User: What is the target, and which site on it is in question?

Target sequence: MAAKSKVRNVPEKVSRFLEELRKEFKDKILSIKVLTPIRAEVKIARNSHKQIIKWLRDRFAESSYLVTINTVDYIDRGDFELQYEIQLAEDDLKLHLTLKMDIPRANPEVETITDVVPGALLYECENYEMFGVRFIGHPALGKVFLPEDWPDNVYPLRKEVKLIKKVKKVR

Starting nanobody sequence: QLQLVESGGGLVQAGGSLRLSCTASGSTDLMGWFRQGPGKEREFVAVIDWGSGTTYYVDSVKGRFTISRDNAKNTLYLQMNSLKSEDTAVYYCAAALNRGSFKAYWGKGTRVTVSS

Folding the sequences together gives this model.
């Protein structure tokens, strides 16, 4: 019986990388989803992000980088999903890797990665201001983008928040 | 290979001021200052996003230190006012070529000593 359908054409370098990732971190890798030949999503165990990102840095430091950190508010299941968006670019490997990690919405804490990726300081501030995710060990967590008189604990990108008219003055 | 050269360190009495400088040999997206006090881990002090000019500070220096840049000279500054003995440290300039780069470049450091 001949199977004529192709599910996906995954480049060999991408497949080898994803196998190495799974072998290195084992049960910390919850799932892997290849979206395109150059995009993959990896769901990871809570609190495994720093060690995985450090391993990526150690392997890909020259031309790879953390693109951004996103937070997705899954209010219906009581989670925030942190998304560490990483561009891997070395030799023949070109892959946009999204590390996805769920954290409890009620007390949203994660370890900072600023000691691994210094530029993450800015991304972590953005997610703190907008969602209230606390990055433990972050040296400067506070309001940067919102007005200084913005009410504390009002996080404008959380789904339950109704926007308040913008204050007249920024300091 | 990006090179960072710090200057401006020295001995100063508490309450005094110093200005540190760091010149980069090429373009960067992010530059900042870290410091390492006696017997302590290296800690973040301040950073500036080179493009936007947005600045971030550790809480212990807010209101006393000002980070700034001169784009034309690829030079980063740290104005340190109202210095305290706790500010005694080797101050390191750091840079990243891209905001999220895994690789950071470091200067050799400049010593700041605040006497009481």
């Amino acid at each position: 019986m001949a199977a004529k359908s192709k599910v996906r054409n995954v480049p060999e370098k991408v497949s080898r990388f994803l196998e190495e990732l799974r072998k290195e971190f084992k049960d910390k890798i919850l799932s892997i989803k290849v979206l395109t030949p150059i995009r993959a999503e990896v769901k990871i165990a809570r609190n495994s992000h720093k060690q995985i990102i450090k391993w990526l840095r150690d392997r890909f430091a020259e031309s790879s980088y953390l693109v951004t950190i996103n937070t997705v508010d899954y209010i219906d299941r009581g989670d925030f999903e942190l998304q560490y968006e990483i561009q891997l670019a070395e030799d023949d490997l070109k892959l946009h890797l999204t590390l996805k990690m769920d954290i409890p919405r009620a007390n949203p804490e994660v370890e900072t990665i600023t000691d691994v990726v210094p530029g993450a300081l800015l991304y972590e501030c953005e997610n703190y201001e907008m969602f209230g995710v606390r990055f433990i060990g972050h040296p400067a967590l506070g309001k940067v983008f919102l007005p200084e008189d913005w009410p504390d604990n009002v996080y404008p990108l959380r789904k339950e928040v109704k926007l308040i008219k913008k204050v007249k003055k920024v300091r | 290979q990006l090179q960072l050269v710090e200057s401006g360190g020295g001995l100063v009495q508490a309450g005094g001021s110093l200005r540190l400088s760091c010149t980069a040999s090429g373009s960067t997206d992010l530059m900042g200052w870290f410091r390492q006090g006696p017997g302590k881990e290296r800690e973040f002090v301040a950073v500036i996003d080179w493009g936007s000019g947005t600045t971030y500070y550790v809480d212990s220096v807010k209101g006393r230190f000002t980070i700034s840049r001169d784009n034309a000279k690829n030079t980063l500054y740290l104005q340190m006012n109202s210095l305290k003995s706790e500010d005694t440290a080797v101050y390191y300039c750091a840079a990243a070529l891209n905001r999220g780069s895994f690789k950071a470049y470091w200067g050799k450091g400049t010593r700041v000593t605040v006497s009481s």

Expert: The target is an NADH:ubiquinone oxidoreductase 30kDa subunit domain-containing protein from Thermoprotei. The site combines helical residues such as L121, L122 and Y123, strand residues Y65 and L66, and loops bearing E62, A140, V144 and F145.

None of these binders has been made or tested, so all structures and binding effects are predictions. The starting nanobody has no reliable placement on the target. Numbering runs sequentially along each chain and follows no antibody scheme.

User: What does T to R at position 54 of the binder do?

Expert: With the start unplaced, T54 has no assignable contacts. Predicted binding is improved, and this variant becomes the current lead. R54 rests against target V144 and F145 and hydrogen-bonds to the V144 backbone, which may help settle an otherwise poorly anchored binder.

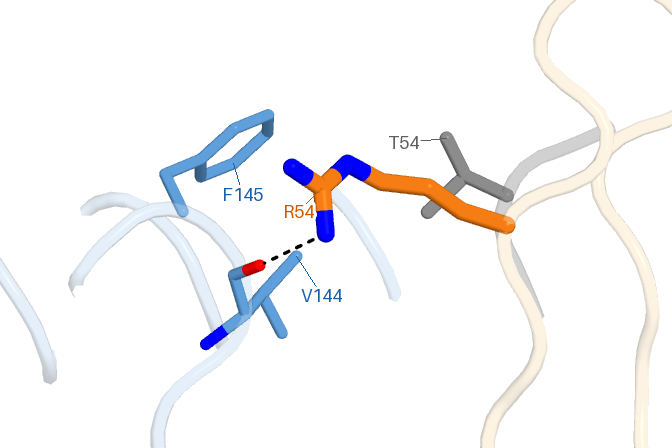
T to R at position 54, with the old side chain gray, the new one orange, and target V144 and F145 blue. Dashes in these pictures mark polar contacts in a single prediction; the text follows the consensus of the predictions, so the two can differ.

User: What about S to F at position 101?

Expert: S101 only grazes target S64, Y65 and V117. The replacement sharply reduces predicted binding and leaves no dependable pose. A phenyl ring probably needs more room than this spot offers.

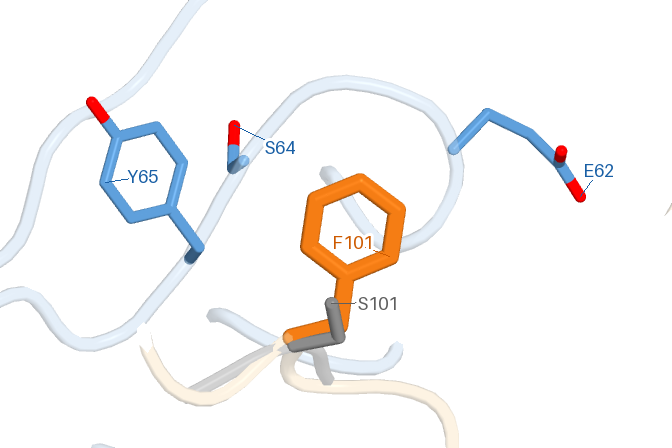
S to F at position 101, beside target E62, S64 and Y65.

User: And Y to F at position 56?

Expert: Y56 lies against target L121, L122 and V144. Predicted binding is essentially unchanged, so the current lead keeps tyrosine. F56 contacts target L122, C125 and V144, suggesting that the hydroxyl contributes little.

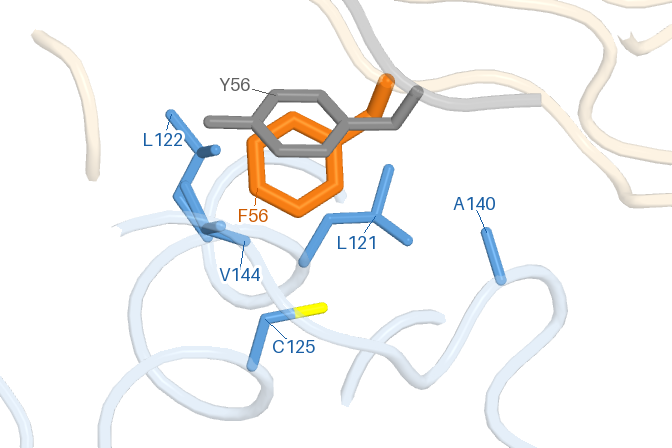
Y to F at position 56, among target L121, L122, C125 and V144.

User: How does R to S at position 54 fare?

Expert: R54 touches target V144 and F145 and bonds to the V144 backbone. Predicted binding is reduced. The binder's placement becomes uncertain, perhaps because serine cannot supply contacts that the current lead still relies on.

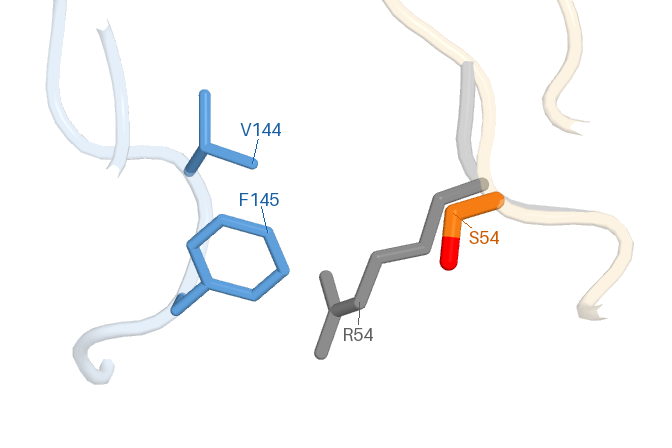
R to S at position 54, near target V144 and F145.

User: What happens with G to W at position 100?

Expert: G100 forms a backbone-to-backbone hydrogen bond with target L66. Predicted binding is greatly reduced, and no clear pose emerges. Glycine likely lets the binder's loop approach the target strand more closely than tryptophan can.

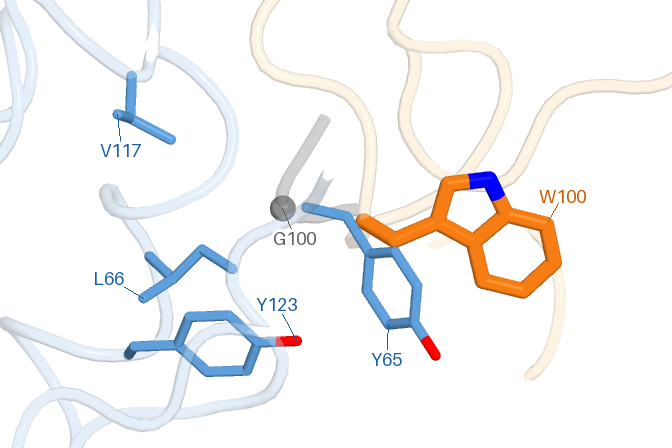
G to W at position 100, with target Y65, L66, V117 and Y123.

User: And R to Y at position 99?

Expert: R99 leans on target L122 and Y123. This variant has reduced predicted binding and cannot be placed reliably. A rigid ring may fit poorly where arginine's flexible chain can adapt.

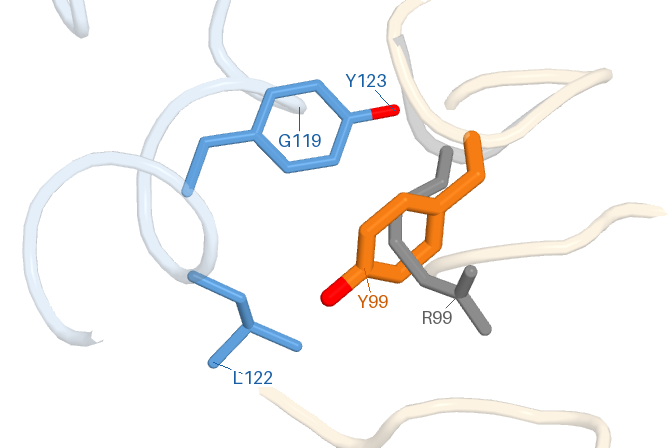
R to Y at position 99, near target G119, L122 and Y123.

User: What does G to F at position 100 give?

Expert: G100 pairs with the backbone of target L66. Predicted binding is strongly reduced, with no trustworthy pose. As with tryptophan, the ring probably crowds the meeting of the two backbones.

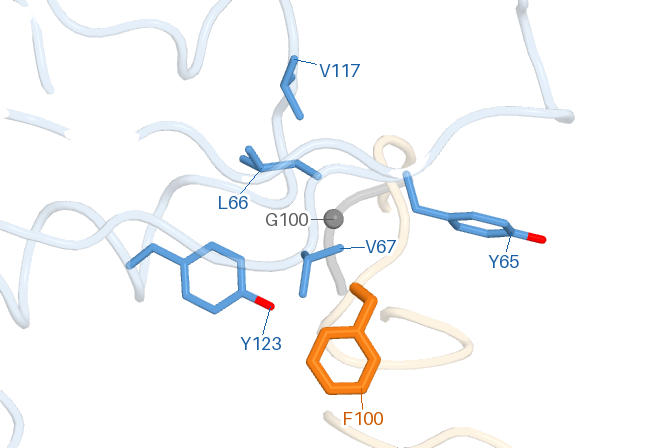
G to F at position 100, beside target Y65, L66, V117 and Y123.

User: How about R to L at position 99?

Expert: R99 sits against target L122 and Y123. Predicted binding is improved, making this the current lead, with R54 and L99. Leucine touches the same two target residues. It plausibly suits their hydrophobic surface, bringing neither arginine's charge nor tyrosine's broad ring.

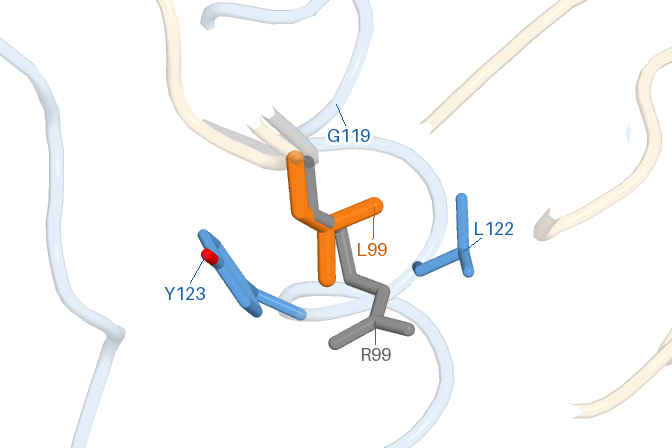
R to L at position 99, with target G119, L122 and Y123.

User: What follows from K to W at position 103?

Expert: K103 contacts target E62 and forms a salt bridge with it. The replacement reduces predicted binding. The pose shifts, with W103 touching target V116 and P118 and hydrogen-bonding to the backbones of T114 and V116.

Binder F34, Y56 and A96 gain contacts with target D115, A140 and P118, respectively, while binder D49 and Y56 lose target L122, and binder R54 loses target F145. The gains apparently fail to offset the lost charge pair and packing.

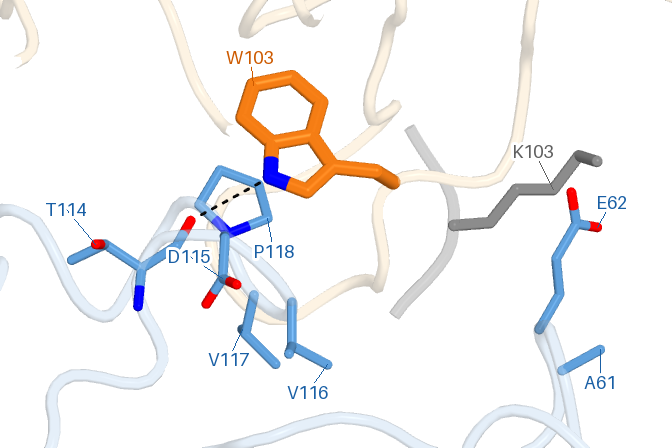
K to W at position 103, with target E62, T114, V116 and P118.

User: And Y to H at position 56?

Expert: In the current lead, Y56 touches target L121, L122, C125 and V144. Predicted binding is greatly improved, so H56 joins R54 and L99 in the current lead.

Histidine keeps the contacts with target C125 and V144 and hydrogen-bonds to the backbone of target A140, which binder F44 now also touches. Binder V47 loses target L121, and binder D49 and L99 lose target L122. The smaller ring may position a polar nitrogen well for that backbone bond, which phenylalanine cannot make.

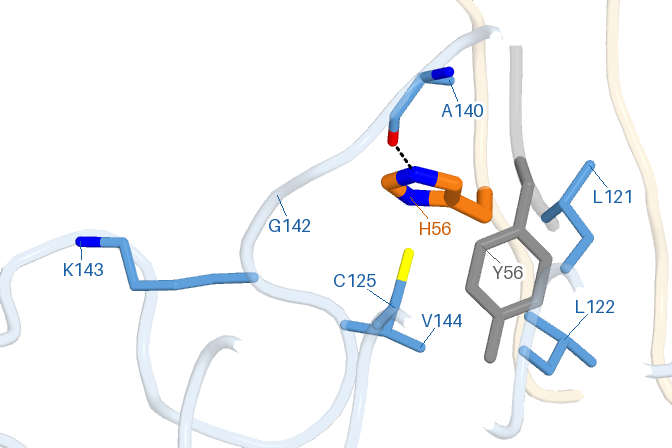
Y to H at position 56, among target L121, L122, C125, A140 and V144.

User: What does S to F at position 101 do in this background?

Expert: S101 now brushes target Y65, V117 and P118. Predicted binding is again sharply reduced. F101 does rest on target Y65, so the contacts alone do not explain the loss, though its bulk may strain the binder's loop.

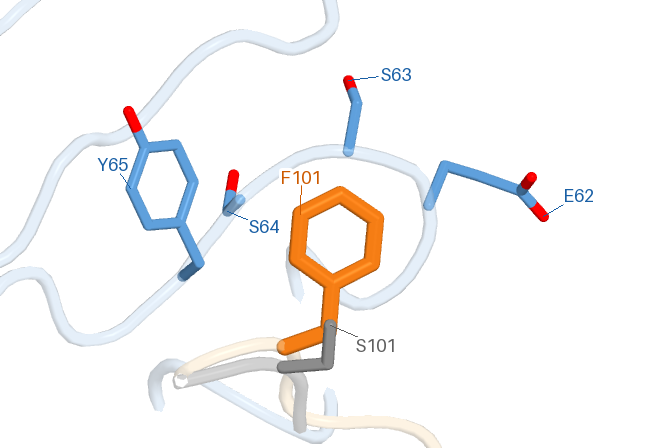
S to F at position 101, near target E62, S63, S64 and Y65.

User: What about Y to K at position 105?

Expert: Y105 hydrogen-bonds to target E62. There is a large reduction in predicted binding. K105 makes no lasting contact with the target, suggesting that an opposite charge cannot substitute for a well-placed hydroxyl.

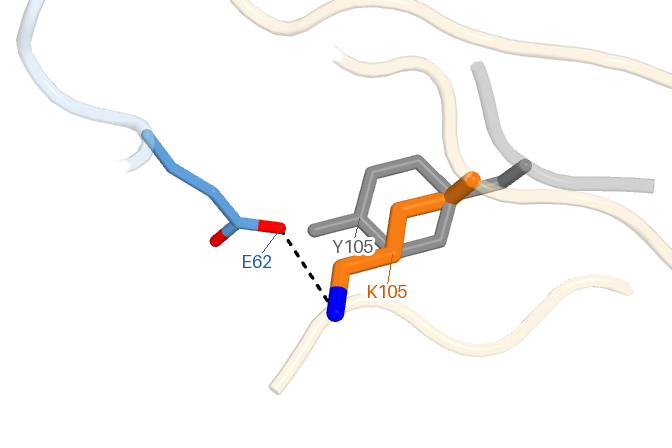
Y to K at position 105, with target E62.

User: And Y to I at position 105?

Expert: Y105 has the same bond to target E62. Predicted binding is reduced, though less than with lysine. Isoleucine finds no consistent target partner, and its side chain cannot hydrogen-bond, which likely accounts for the loss.

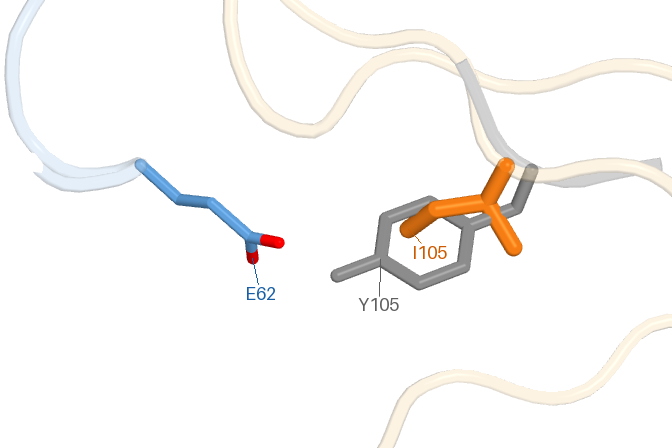
Y to I at position 105, with target E62.

User: What happens on reverting R to T at position 54?

Expert: R54 now contacts only target F145, without its earlier backbone bond. Predicted binding is about unchanged, and arginine stays. T54 also touches F145. Arginine's early advantage may have faded now that L99 and H56 help hold the binder.

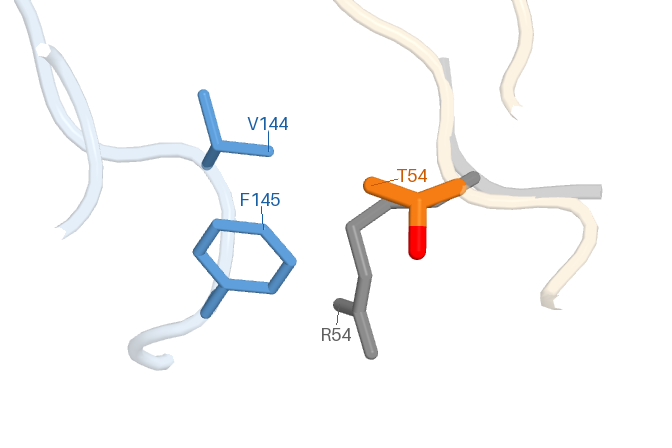
R to T at position 54, beside target V144 and F145.

User: How does G to Y at position 100 fare?

Expert: G100 still bonds to the backbone of target L66. Predicted binding is heavily reduced, and the binder has no settled placement. Even this lead seems unable to accommodate a ring there.

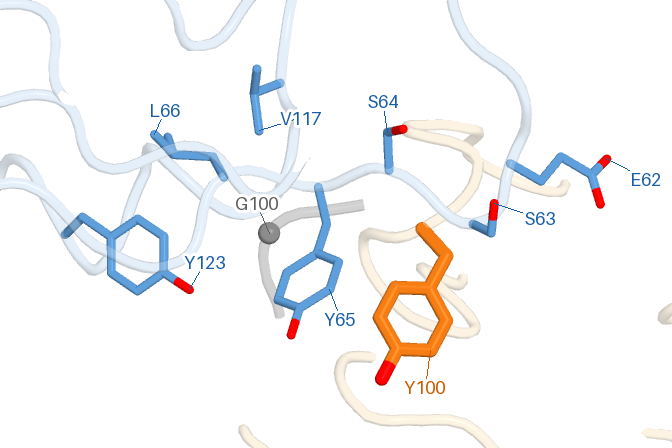
G to Y at position 100, overlaid on the earlier design's pose, with target Y65, L66, V117 and Y123.

User: What about R to F at position 54?

Expert: R54 rests on target F145. The replacement leaves predicted binding practically unchanged and is not carried forward. F54 meets the same residue, so the positive charge appears dispensable.

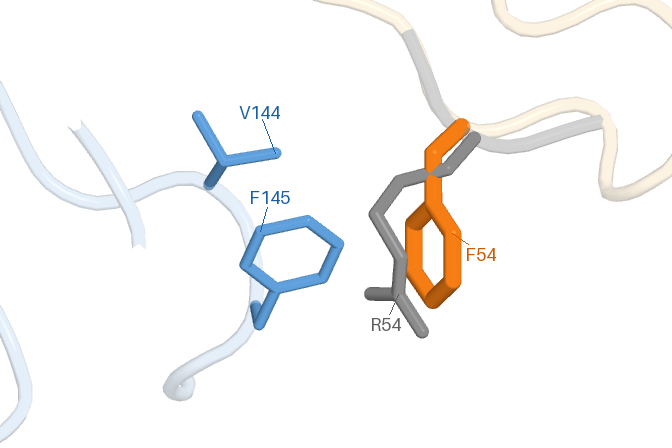
R to F at position 54, near target V144 and F145.

User: And R to Y at position 54?

Expert: Target F145 is again R54's partner. Predicted binding stays roughly level, so the current lead stands. Y54 keeps that contact, with no apparent benefit from its hydroxyl.

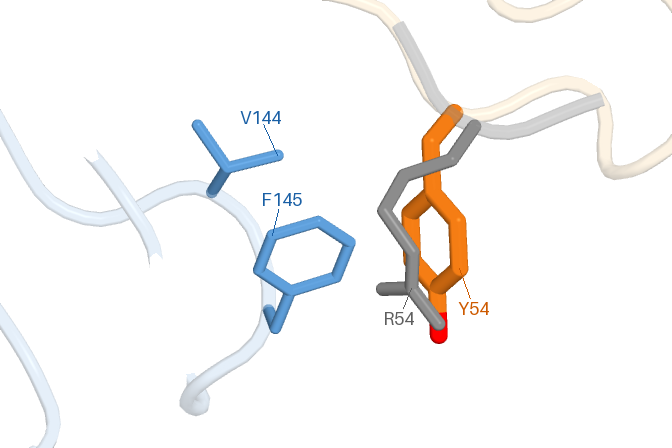
R to Y at position 54, with target V144 and F145.

User: Which design is best overall?

Expert: It combines T to R at position 54, R to L at position 99 and Y to H at position 56. Predicted binding is greatly improved over the start, with moderate confidence in the modelled interface.

Final sequence: QLQLVESGGGLVQAGGSLRLSCTASGSTDLMGWFRQGPGKEREFVAVIDWGSGRTHYVDSVKGRFTISRDNAKNTLYLQMNSLKSEDTAVYYCAAALNLGSFKAYWGKGTRVTVSS

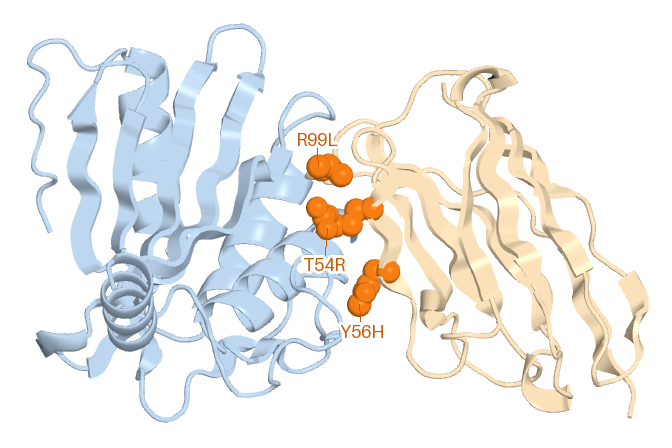
The whole final complex, with the target pale blue, the binder pale orange and side chains that differ from the start as orange spheres.

User: What does this target want from a binder?

Expert: The predictions favor histidine at binder position 56, reaching the target's A140 backbone beside C125 and V144, and leucine at 99 against target Y123. They favor glycine at 100 for pairing with target L66, a small residue such as serine at 101, and lysine at 103 and tyrosine at 105 facing target E62.

With those in place, arginine, threonine, phenylalanine and tyrosine serve about equally at 54 against target F145. Binder F44 contacts target L121, P139 and A140, binder V47 meets target L122, and binder F102 lies against target R57, S64, Y65 and V117, although no variant probes these positions.

The predictions argue against aromatic rings at binder positions 99, 100 and 101, and against replacements at 103 or 105 that give up target E62.